Engineer: What is the target?

Analyst: A DUF7674 domain-containing protein from Bacteroidota, possibly just one domain of it. The site is mostly helical and mixes hydrophobic and charged side chains.

Engineer: The target sequence is MNTHQAAADITATLPELTHEVSRSINLQNPFALIRILTRYTQKMVQQHNTAMAEKCMTLIGRIYTKGDLMIKHAVEDVFVFSMDRITISCTLSERNHLVKNIPAPLYRVYLKQVYKSGM

The starting binder, a nanobody numbered sequentially, is QVQLVESGGGLVQAGGSLRLSCAVSGRTFSSSTSGWFRQAPGKEREFVATINSNGDYTLYADSVKGRFTISRDTAKNMVFLQMNSLKIEDTALYYCAVVDWRDSRPSYYEGYYDYWGQGTQVTVSS

Co-folded model of the target and the binder:
Amino acid sequence: MNTHQAAADITATLPELTHEVSRSINLQNPFALIRILTRYTQKMVQQHNTAMAEKCMTLIGRIYTKGDLMIKHAVEDVFVFSMDRITISCTLSERNHLVKNIPAPLYRVYLKQVYKSGM
Amino acid sequence: QVQLVESGGGLVQAGGSLRLSCAVSGRTFSSSTSGWFRQAPGKEREFVATINSNGDYTLYADSVKGRFTISRDTAKNMVFLQMNSLKIEDTALYYCAVVDWRDSRPSYYEGYYDYWGQGTQVTVSS
């Protein structure tokens, strides 16, 4: 899955993002593309829209799993590093629900990057 | 529009020091992550150092760790790179880069950064 294919998956899953995702900079830069999805996920969590937040978590997990090397780096460096900020407004129940929807490979990246500081 | 102007480059003897500055114009600088990259002739541009928006997290390339220090002055919209114990291998065009994205751990991938300066030349002589 290259950046264009990831953008297509985003717009198919979240049609409300089509206008922003379809800008040429976002089709050529996987980091810019993943920033769009990350901001939207944070907005849904802040609004306590649990159904949409779960949909976003499933989508980012699929993009990470199927993505090429640069897509994987963008998910790690943009989305995974933002997880504490995304979840800061969660109740305990909301946080537990969202954490359960994080694919195990992404959660391992989060733990490795946060707790392996200083390496 | 965000604009970046690097300064402080020049010719220096091996073992010497230089301080690079990057003036960032734009109202969103306080929320920006900043980095330094370099490109030697005939090589790909490589990561040097990055600092997050509030300045409490830094990351360095292994080749410069312990010799270079990135810092920022948010009030003056400035980013700095203090380069000590310079080596001939440090000879390169040094670029400042920023992105209007706040996080706890900035990226070392150049695609992470949206805005780039024209660069300042550092030449280390033996």

How do they meet?

Analyst: The binder's CDR3 loop lies across target residues including Phe31, Arg35, Asp77, Val78 and Phe81. Every structure and outcome here is computed, and none is measured.

Engineer: Binder Tyr112, in CDR3, rests against target Phe31 and Val78, and its backbone hydrogen-bonds to Arg35. Would p.Tyr112Phe make predicted binding worse or better?

Analyst: Better, so this mutant becomes the best design so far. Phe112 keeps those contacts, and binder Asp100 gains a backbone hydrogen bond to target Arg39. The hydrophobic patch probably suits a ring without a hydroxyl.

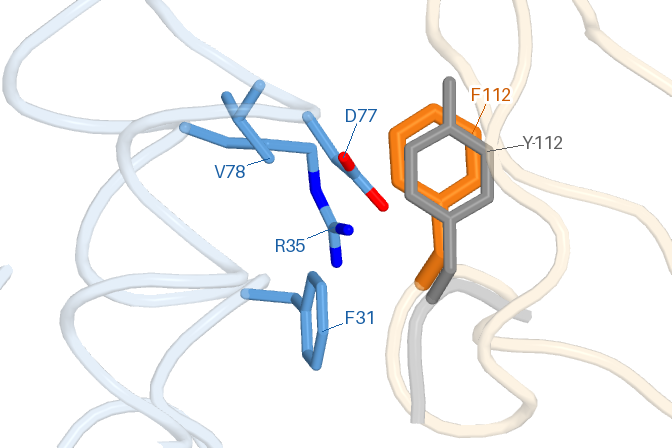
Replacement p.Tyr112Phe beside target Phe31, Arg35 and Val78, with the old side chain gray, the new orange and target residues blue. Here and below, any dashes link polar atoms that lie close in one sampled model; the text counts only contacts that most of the models share.

Engineer: Binder Arg105, in CDR3, leans on target Phe81. What is the expected impact of p.Arg105Met?

Analyst: Predicted binding strength drops sharply, and no reliable pose emerges. Methionine is long and flexible too, but lacks the flat, positive tip that may favor an aromatic neighbor.

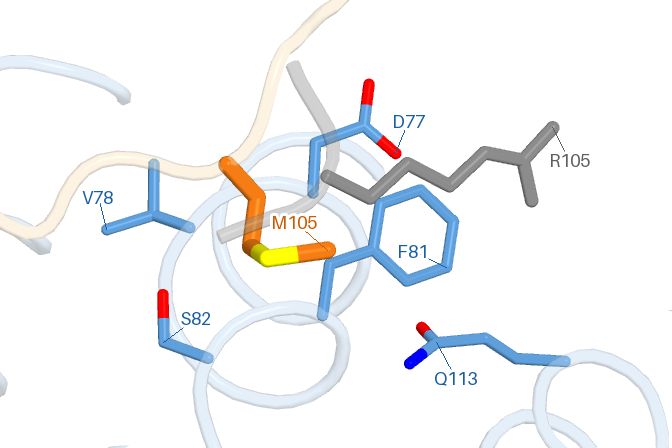
Replacement p.Arg105Met, overlaid on the earlier pose, near target Phe81 and Gln113.

Engineer: Binder Ser107, in CDR3, sits against target Asp77 and hydrogen-bonds to it. What happens with p.Ser107Pro?

Analyst: Binding likely goes far down, and the binder cannot be placed with confidence. Proline has neither a hydroxyl nor a backbone NH, so it presumably leaves the carboxylate without a donor.

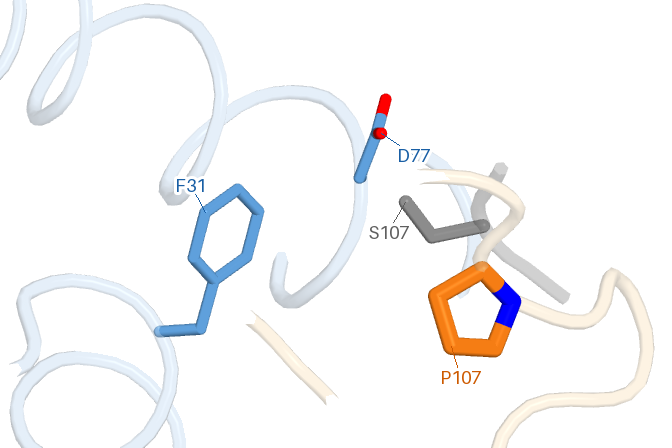
Replacement p.Ser107Pro, overlaid on the earlier pose, near target Phe31 and Asp77.

Engineer: Binder Asp56, in CDR2, has no consistent target contact. Is p.Asp56Val predicted to outperform the best design so far?

Analyst: No, it underperforms badly. Val56 makes no lasting contact either. Binder Tyr57 now meets target Phe81, and binder Tyr109 trades target Asp77 for Met70, while the Asp100 bond to Arg39 disappears. These shifts don't readily explain so large a loss.

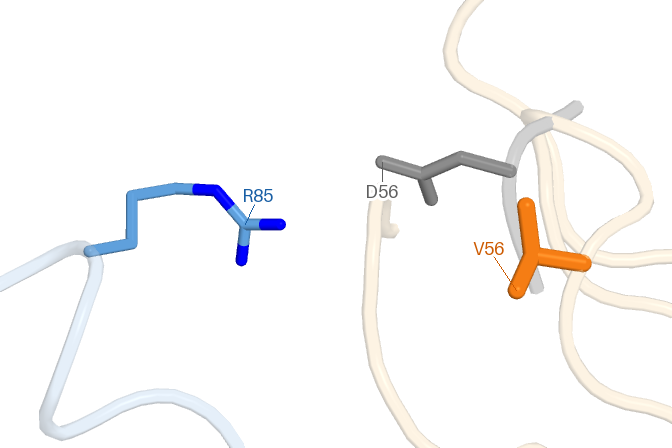
Replacement p.Asp56Val, shown with target Arg85.

Engineer: Binder Ser104, in CDR3, only grazes target Phe81, Ser82 and Arg85. Would p.Ser104Thr weaken or strengthen modelled binding?

Analyst: Weaken it greatly, leaving no dependable pose. Threonine keeps the hydroxyl, so its extra methyl may crowd the site or disturb the loop's shape.

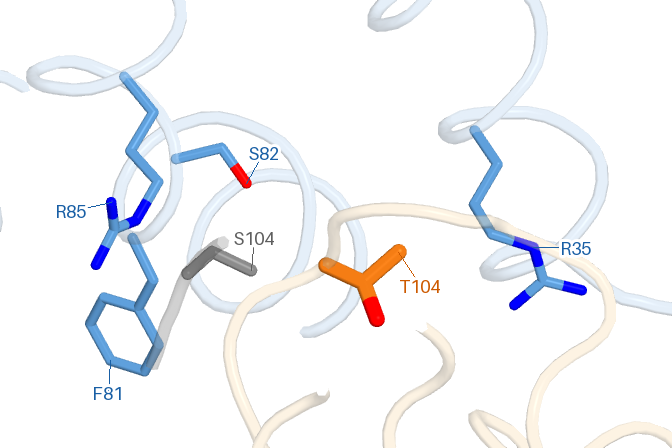
Replacement p.Ser104Thr, overlaid on the earlier pose, near target Phe81, Ser82 and Arg85.

Engineer: Take binder Arg105 again, against target Phe81. How does p.Arg105Ser affect predicted binding strength?

Analyst: It decreases steeply, and the complex is uncertain. Serine gives up both the charge and the reach that probably let arginine cover the ring.

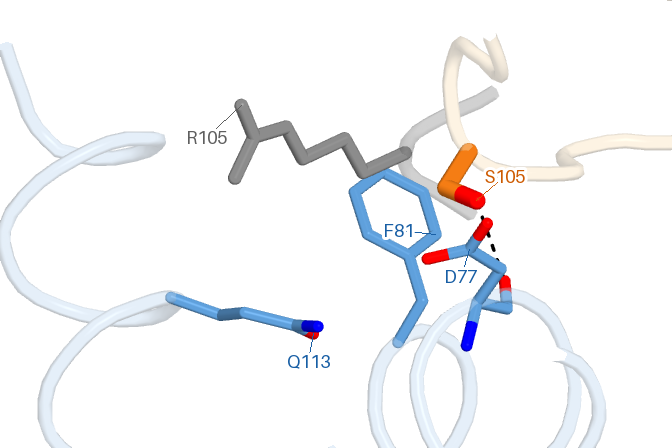
Replacement p.Arg105Ser near target Asp77, Phe81 and Gln113.

Engineer: What happens with p.Arg105Glu, at that same contact with target Phe81?

Analyst: Binding likely falls a long way, again without a trustworthy pose. A negative charge suits an aromatic face poorly. With methionine and serine also losing, the site seems to need arginine's length and positive tip together.

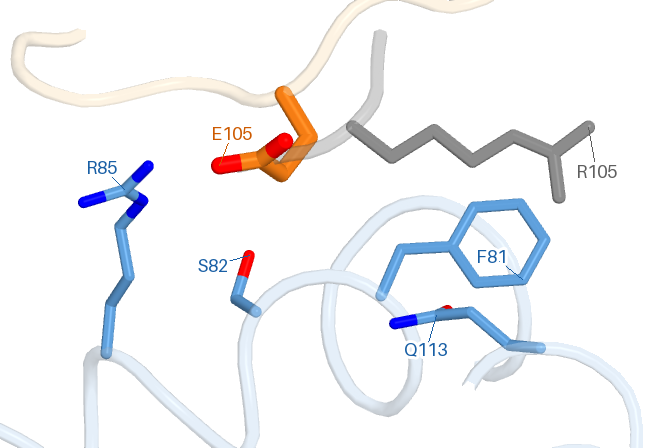
Replacement p.Arg105Glu, overlaid on the earlier pose, near target Phe81, Arg85 and Gln113.

Engineer: Binder Tyr57, in CDR2, makes no regular contact with the target. Is p.Tyr57Gly expected to beat the best design so far?

Analyst: No, it is predicted to do much worse, with no clear placement. Direct contacts don't explain this. The ring may support the binder's own loops, or glycine may loosen CDR2.

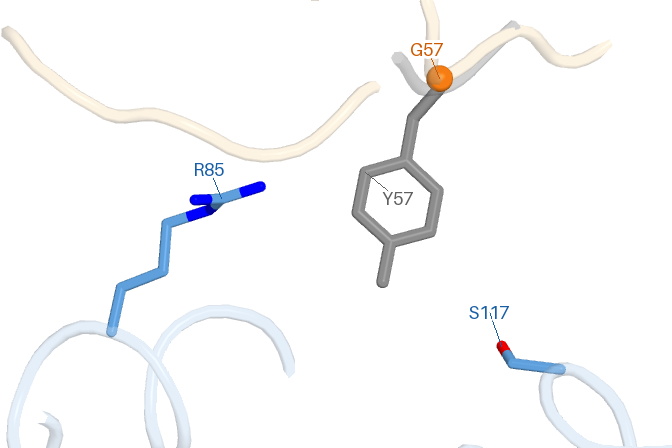
Replacement p.Tyr57Gly, overlaid on the earlier pose, with target Arg85 and Ser117.

Engineer: In CDR3, binder Asp103 touches target Arg85, and binder Arg105 touches Phe81. Would p.Asp103Thr with p.Arg105Met make predicted binding worse or better?

Analyst: Far worse, and the pose is unresolved. Met105 already does this alone, so the pair says little about Thr103.

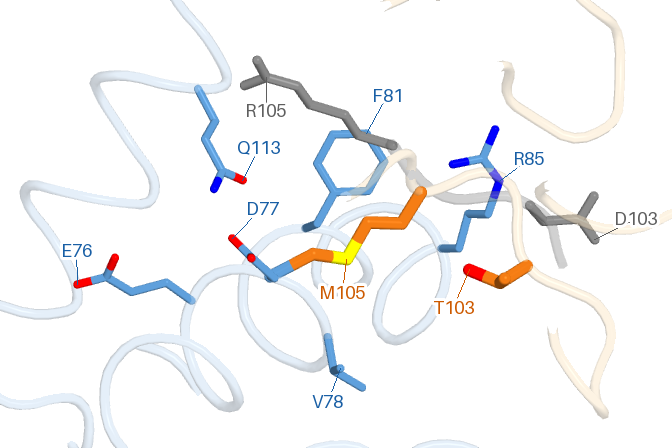
Replacements p.Asp103Thr and p.Arg105Met near target Asp77, Phe81 and Arg85.

Engineer: Binder Tyr109, in CDR3, lies against target Phe31, His73 and Asp77, hydrogen-bonding to His73. What is the expected impact of p.Tyr109Leu?

Analyst: Predicted binding strength decreases heavily, and no convincing pose remains. Leucine is hydrophobic, but it probably cannot replace a broad ring whose hydroxyl can pair with histidine.

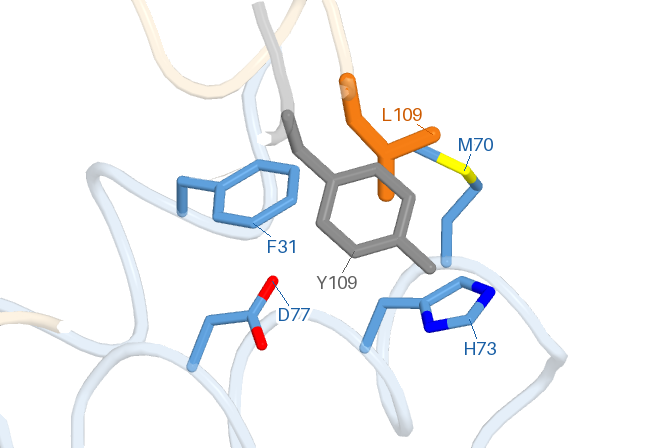
Replacement p.Tyr109Leu near target Phe31, Met70, His73 and Asp77.

Engineer: What happens with p.Asp103Thr alone, where the binder's aspartate touches target Arg85?

Analyst: Binding likely goes up, making this the best design so far, with Phe112 retained. Thr103 just brushes target Asp77 and Phe81. Binder Ser104 now hydrogen-bonds to the Phe81 backbone, including through its own backbone. Binder Tyr109 exchanges target Asp77 for Met70, and the Asp100 bond to Arg39 is lost. Removing a negative charge near Asp77 may let the loop settle against Phe81.

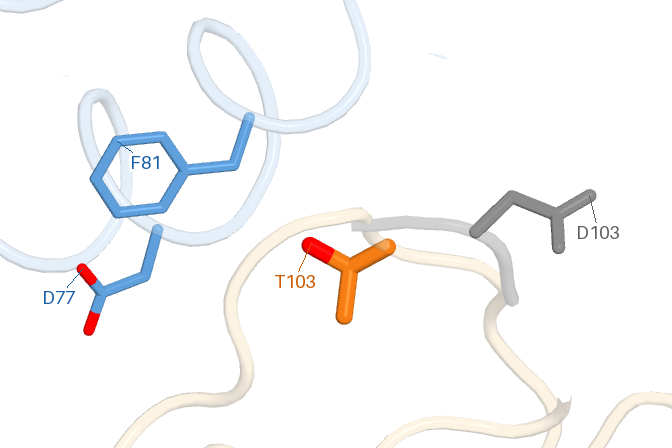
Replacement p.Asp103Thr near target Asp77 and Phe81, with the old binder overlaid on the new pose.

Engineer: Binder Trp101, in CDR3, nestles against target Arg35, Thr38, Arg39 and Val78 and hydrogen-bonds to Ser82. Is p.Trp101Gln predicted to outperform the best design so far?

Analyst: No, it falls far short, with no reliable pose. Glutamine can donate a hydrogen bond, but it likely lacks the broad surface needed to span those residues.

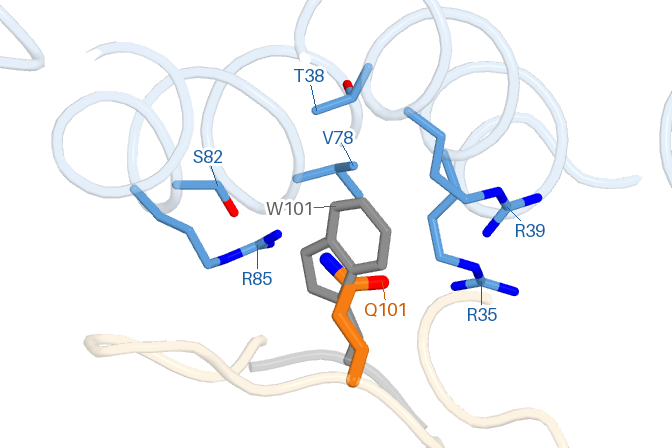
Replacement p.Trp101Gln, overlaid on the earlier pose, among target Arg35, Thr38, Arg39, Val78 and Ser82.

Engineer: Binder Ser107 hydrogen-bonds to target Asp77. Binder Phe112 contacts Phe31, Asp77 and Val78, with a backbone bond to Arg35. Would p.Ser107Val plus p.Phe112Tyr worsen or improve predicted binding?

Analyst: Worsen it greatly, leaving the placement in doubt. Neither replacement is isolated here, but the starting design docks with Tyr112. That casts suspicion on valine, which puts a branched, nonpolar group beside a carboxylate.

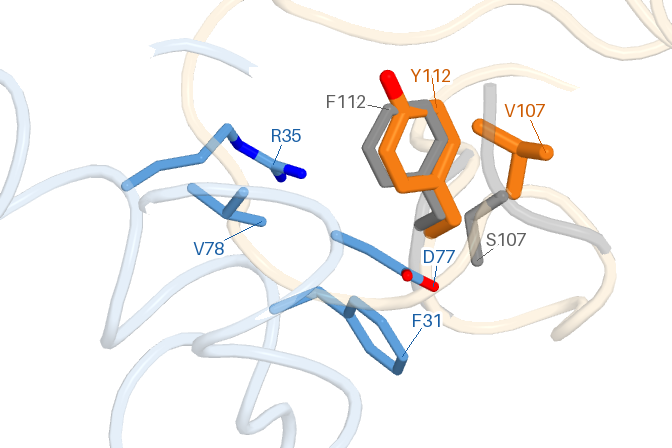
Replacements p.Ser107Val and p.Phe112Tyr, overlaid on the earlier pose, near target Phe31, Asp77 and Val78.

Engineer: Return to binder Trp101, against target Arg35, Thr38, Arg39, Val78 and Ser82. How does p.Trp101Glu affect computed binding strength?

Analyst: It decreases markedly, and no firm pose appears. Glutamate could in principle pair with the arginines, yet it loses as glutamine does. The large ring seems to matter more than charge matching.

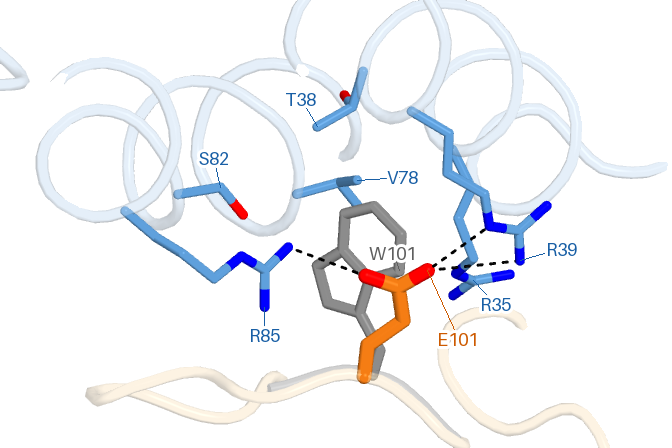
Replacement p.Trp101Glu among target Arg35, Thr38, Arg39 and Val78.

Engineer: Binder Asp114, in CDR3, forms a salt bridge with target Arg35. What happens with p.Asp114Gly?

Analyst: Binding likely goes well down, and the complex is poorly defined. Glycine removes the charge pair, which may hold Arg35 in place beside binder Trp101, and could also slacken the loop's base.

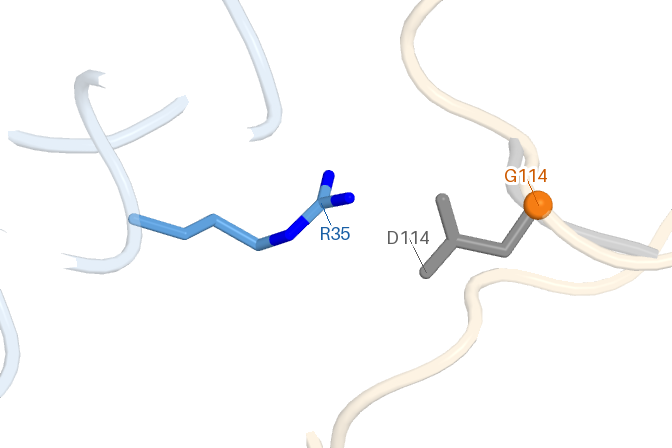
Replacement p.Asp114Gly, overlaid on the earlier pose, near target Arg35.

Engineer: In CDR3, binder Arg102 has a backbone hydrogen bond to target Arg85, and binder Thr103 skims Asp77 and Phe81. Is p.Arg102Pro with p.Thr103Pro predicted to outperform the best design so far?

Analyst: Yes, it does, and both prolines carry forward. Pro102 rests on Arg85 in place of the hydrogen bond, and Pro103 sits against Phe81. They may stiffen the loop in a fitting shape while adding nonpolar contact. Since they arrive together, neither earns the credit alone.

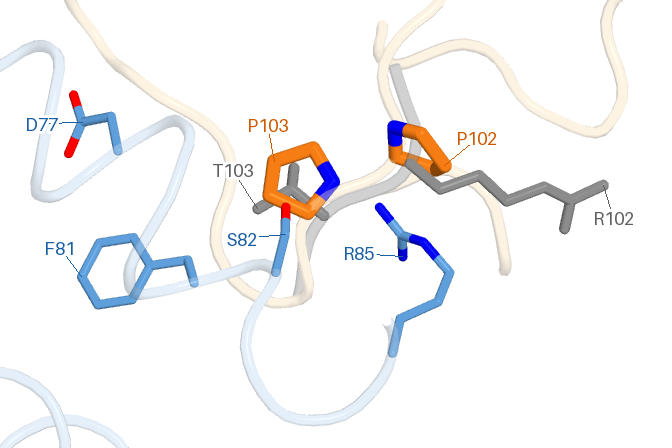
Replacements p.Arg102Pro and p.Thr103Pro near target Phe81, Ser82 and Arg85.

Engineer: Binder Ser107 still touches and hydrogen-bonds to target Asp77. Would p.Ser107Asn make modelled binding worse or better?

Analyst: Much worse, with no dependable pose. Asparagine can donate hydrogen bonds, so polarity alone seems insufficient. Taken with proline and valine, this suggests room for only a small donor.

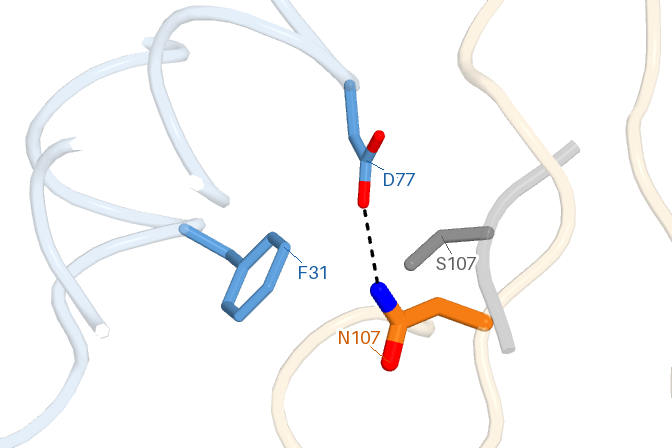
Replacement p.Ser107Asn near target Phe31 and Asp77.

Engineer: Binder Tyr109 contacts target Phe31, Met70 and His73, hydrogen-bonding to His73. Binder Phe112 contacts Phe31 and Val78, with its backbone bond to Arg35. What is the expected impact of p.Tyr109Phe plus p.Phe112Leu?

Analyst: Predicted binding strength decreases severely, and the binder has no assured position. Phe109 lacks the hydroxyl available to His73, and Leu112 removes a ring beside Phe31. Either or both could be responsible.

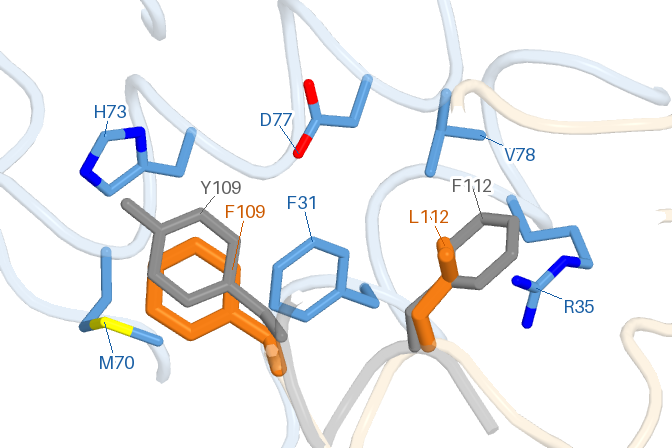
Replacements p.Tyr109Phe and p.Phe112Leu near target Phe31, Met70, His73 and Val78.

Engineer: Which design is best overall?

Analyst: The one carrying p.Arg102Pro, p.Asp103Pro and p.Tyr112Phe relative to the start. It is predicted to bind far better than the starting design, and its interface is modelled with confidence.

Its sequence is QVQLVESGGGLVQAGGSLRLSCAVSGRTFSSSTSGWFRQAPGKEREFVATINSNGDYTLYADSVKGRFTISRDTAKNMVFLQMNSLKIEDTALYYCAVVDWPPSRPSYYEGFYDYWGQGTQVTVSS

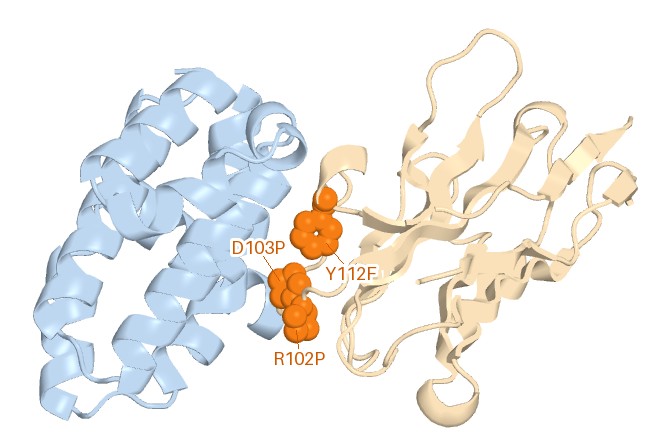
The whole final complex, with the target pale blue, the binder pale orange and side chains that differ from the start as orange spheres.

Engineer: What does this target want from a binder?

Analyst: The predictions favor an interface carried by CDR3 and built on aromatic rings. Binder Trp101 spans target Arg35, Thr38, Arg39 and Val78 and hydrogen-bonds to Ser82. Binder Tyr109 covers target Phe31 and Met70 and bonds to His73, while binder Phe112 suits the Phe31 and Val78 patch better than tyrosine does.

They also favor precise polar partners: serine at binder 104 for the target's Phe81 backbone and Gln113, arginine at 105 against Phe81 and Gln113, serine at 107 for Asp77, and aspartate at 114 for Arg35. Binder positions 102 and 103 do best as a proline pair facing target Arg85 and Phe81.

The predictions argue against losing the rings, enlarging either serine, replacing Arg105 or Asp114, or keeping aspartate at 103. They also warn against treating binder Asp56 and Tyr57 as free to change just because they lack lasting contact with the target.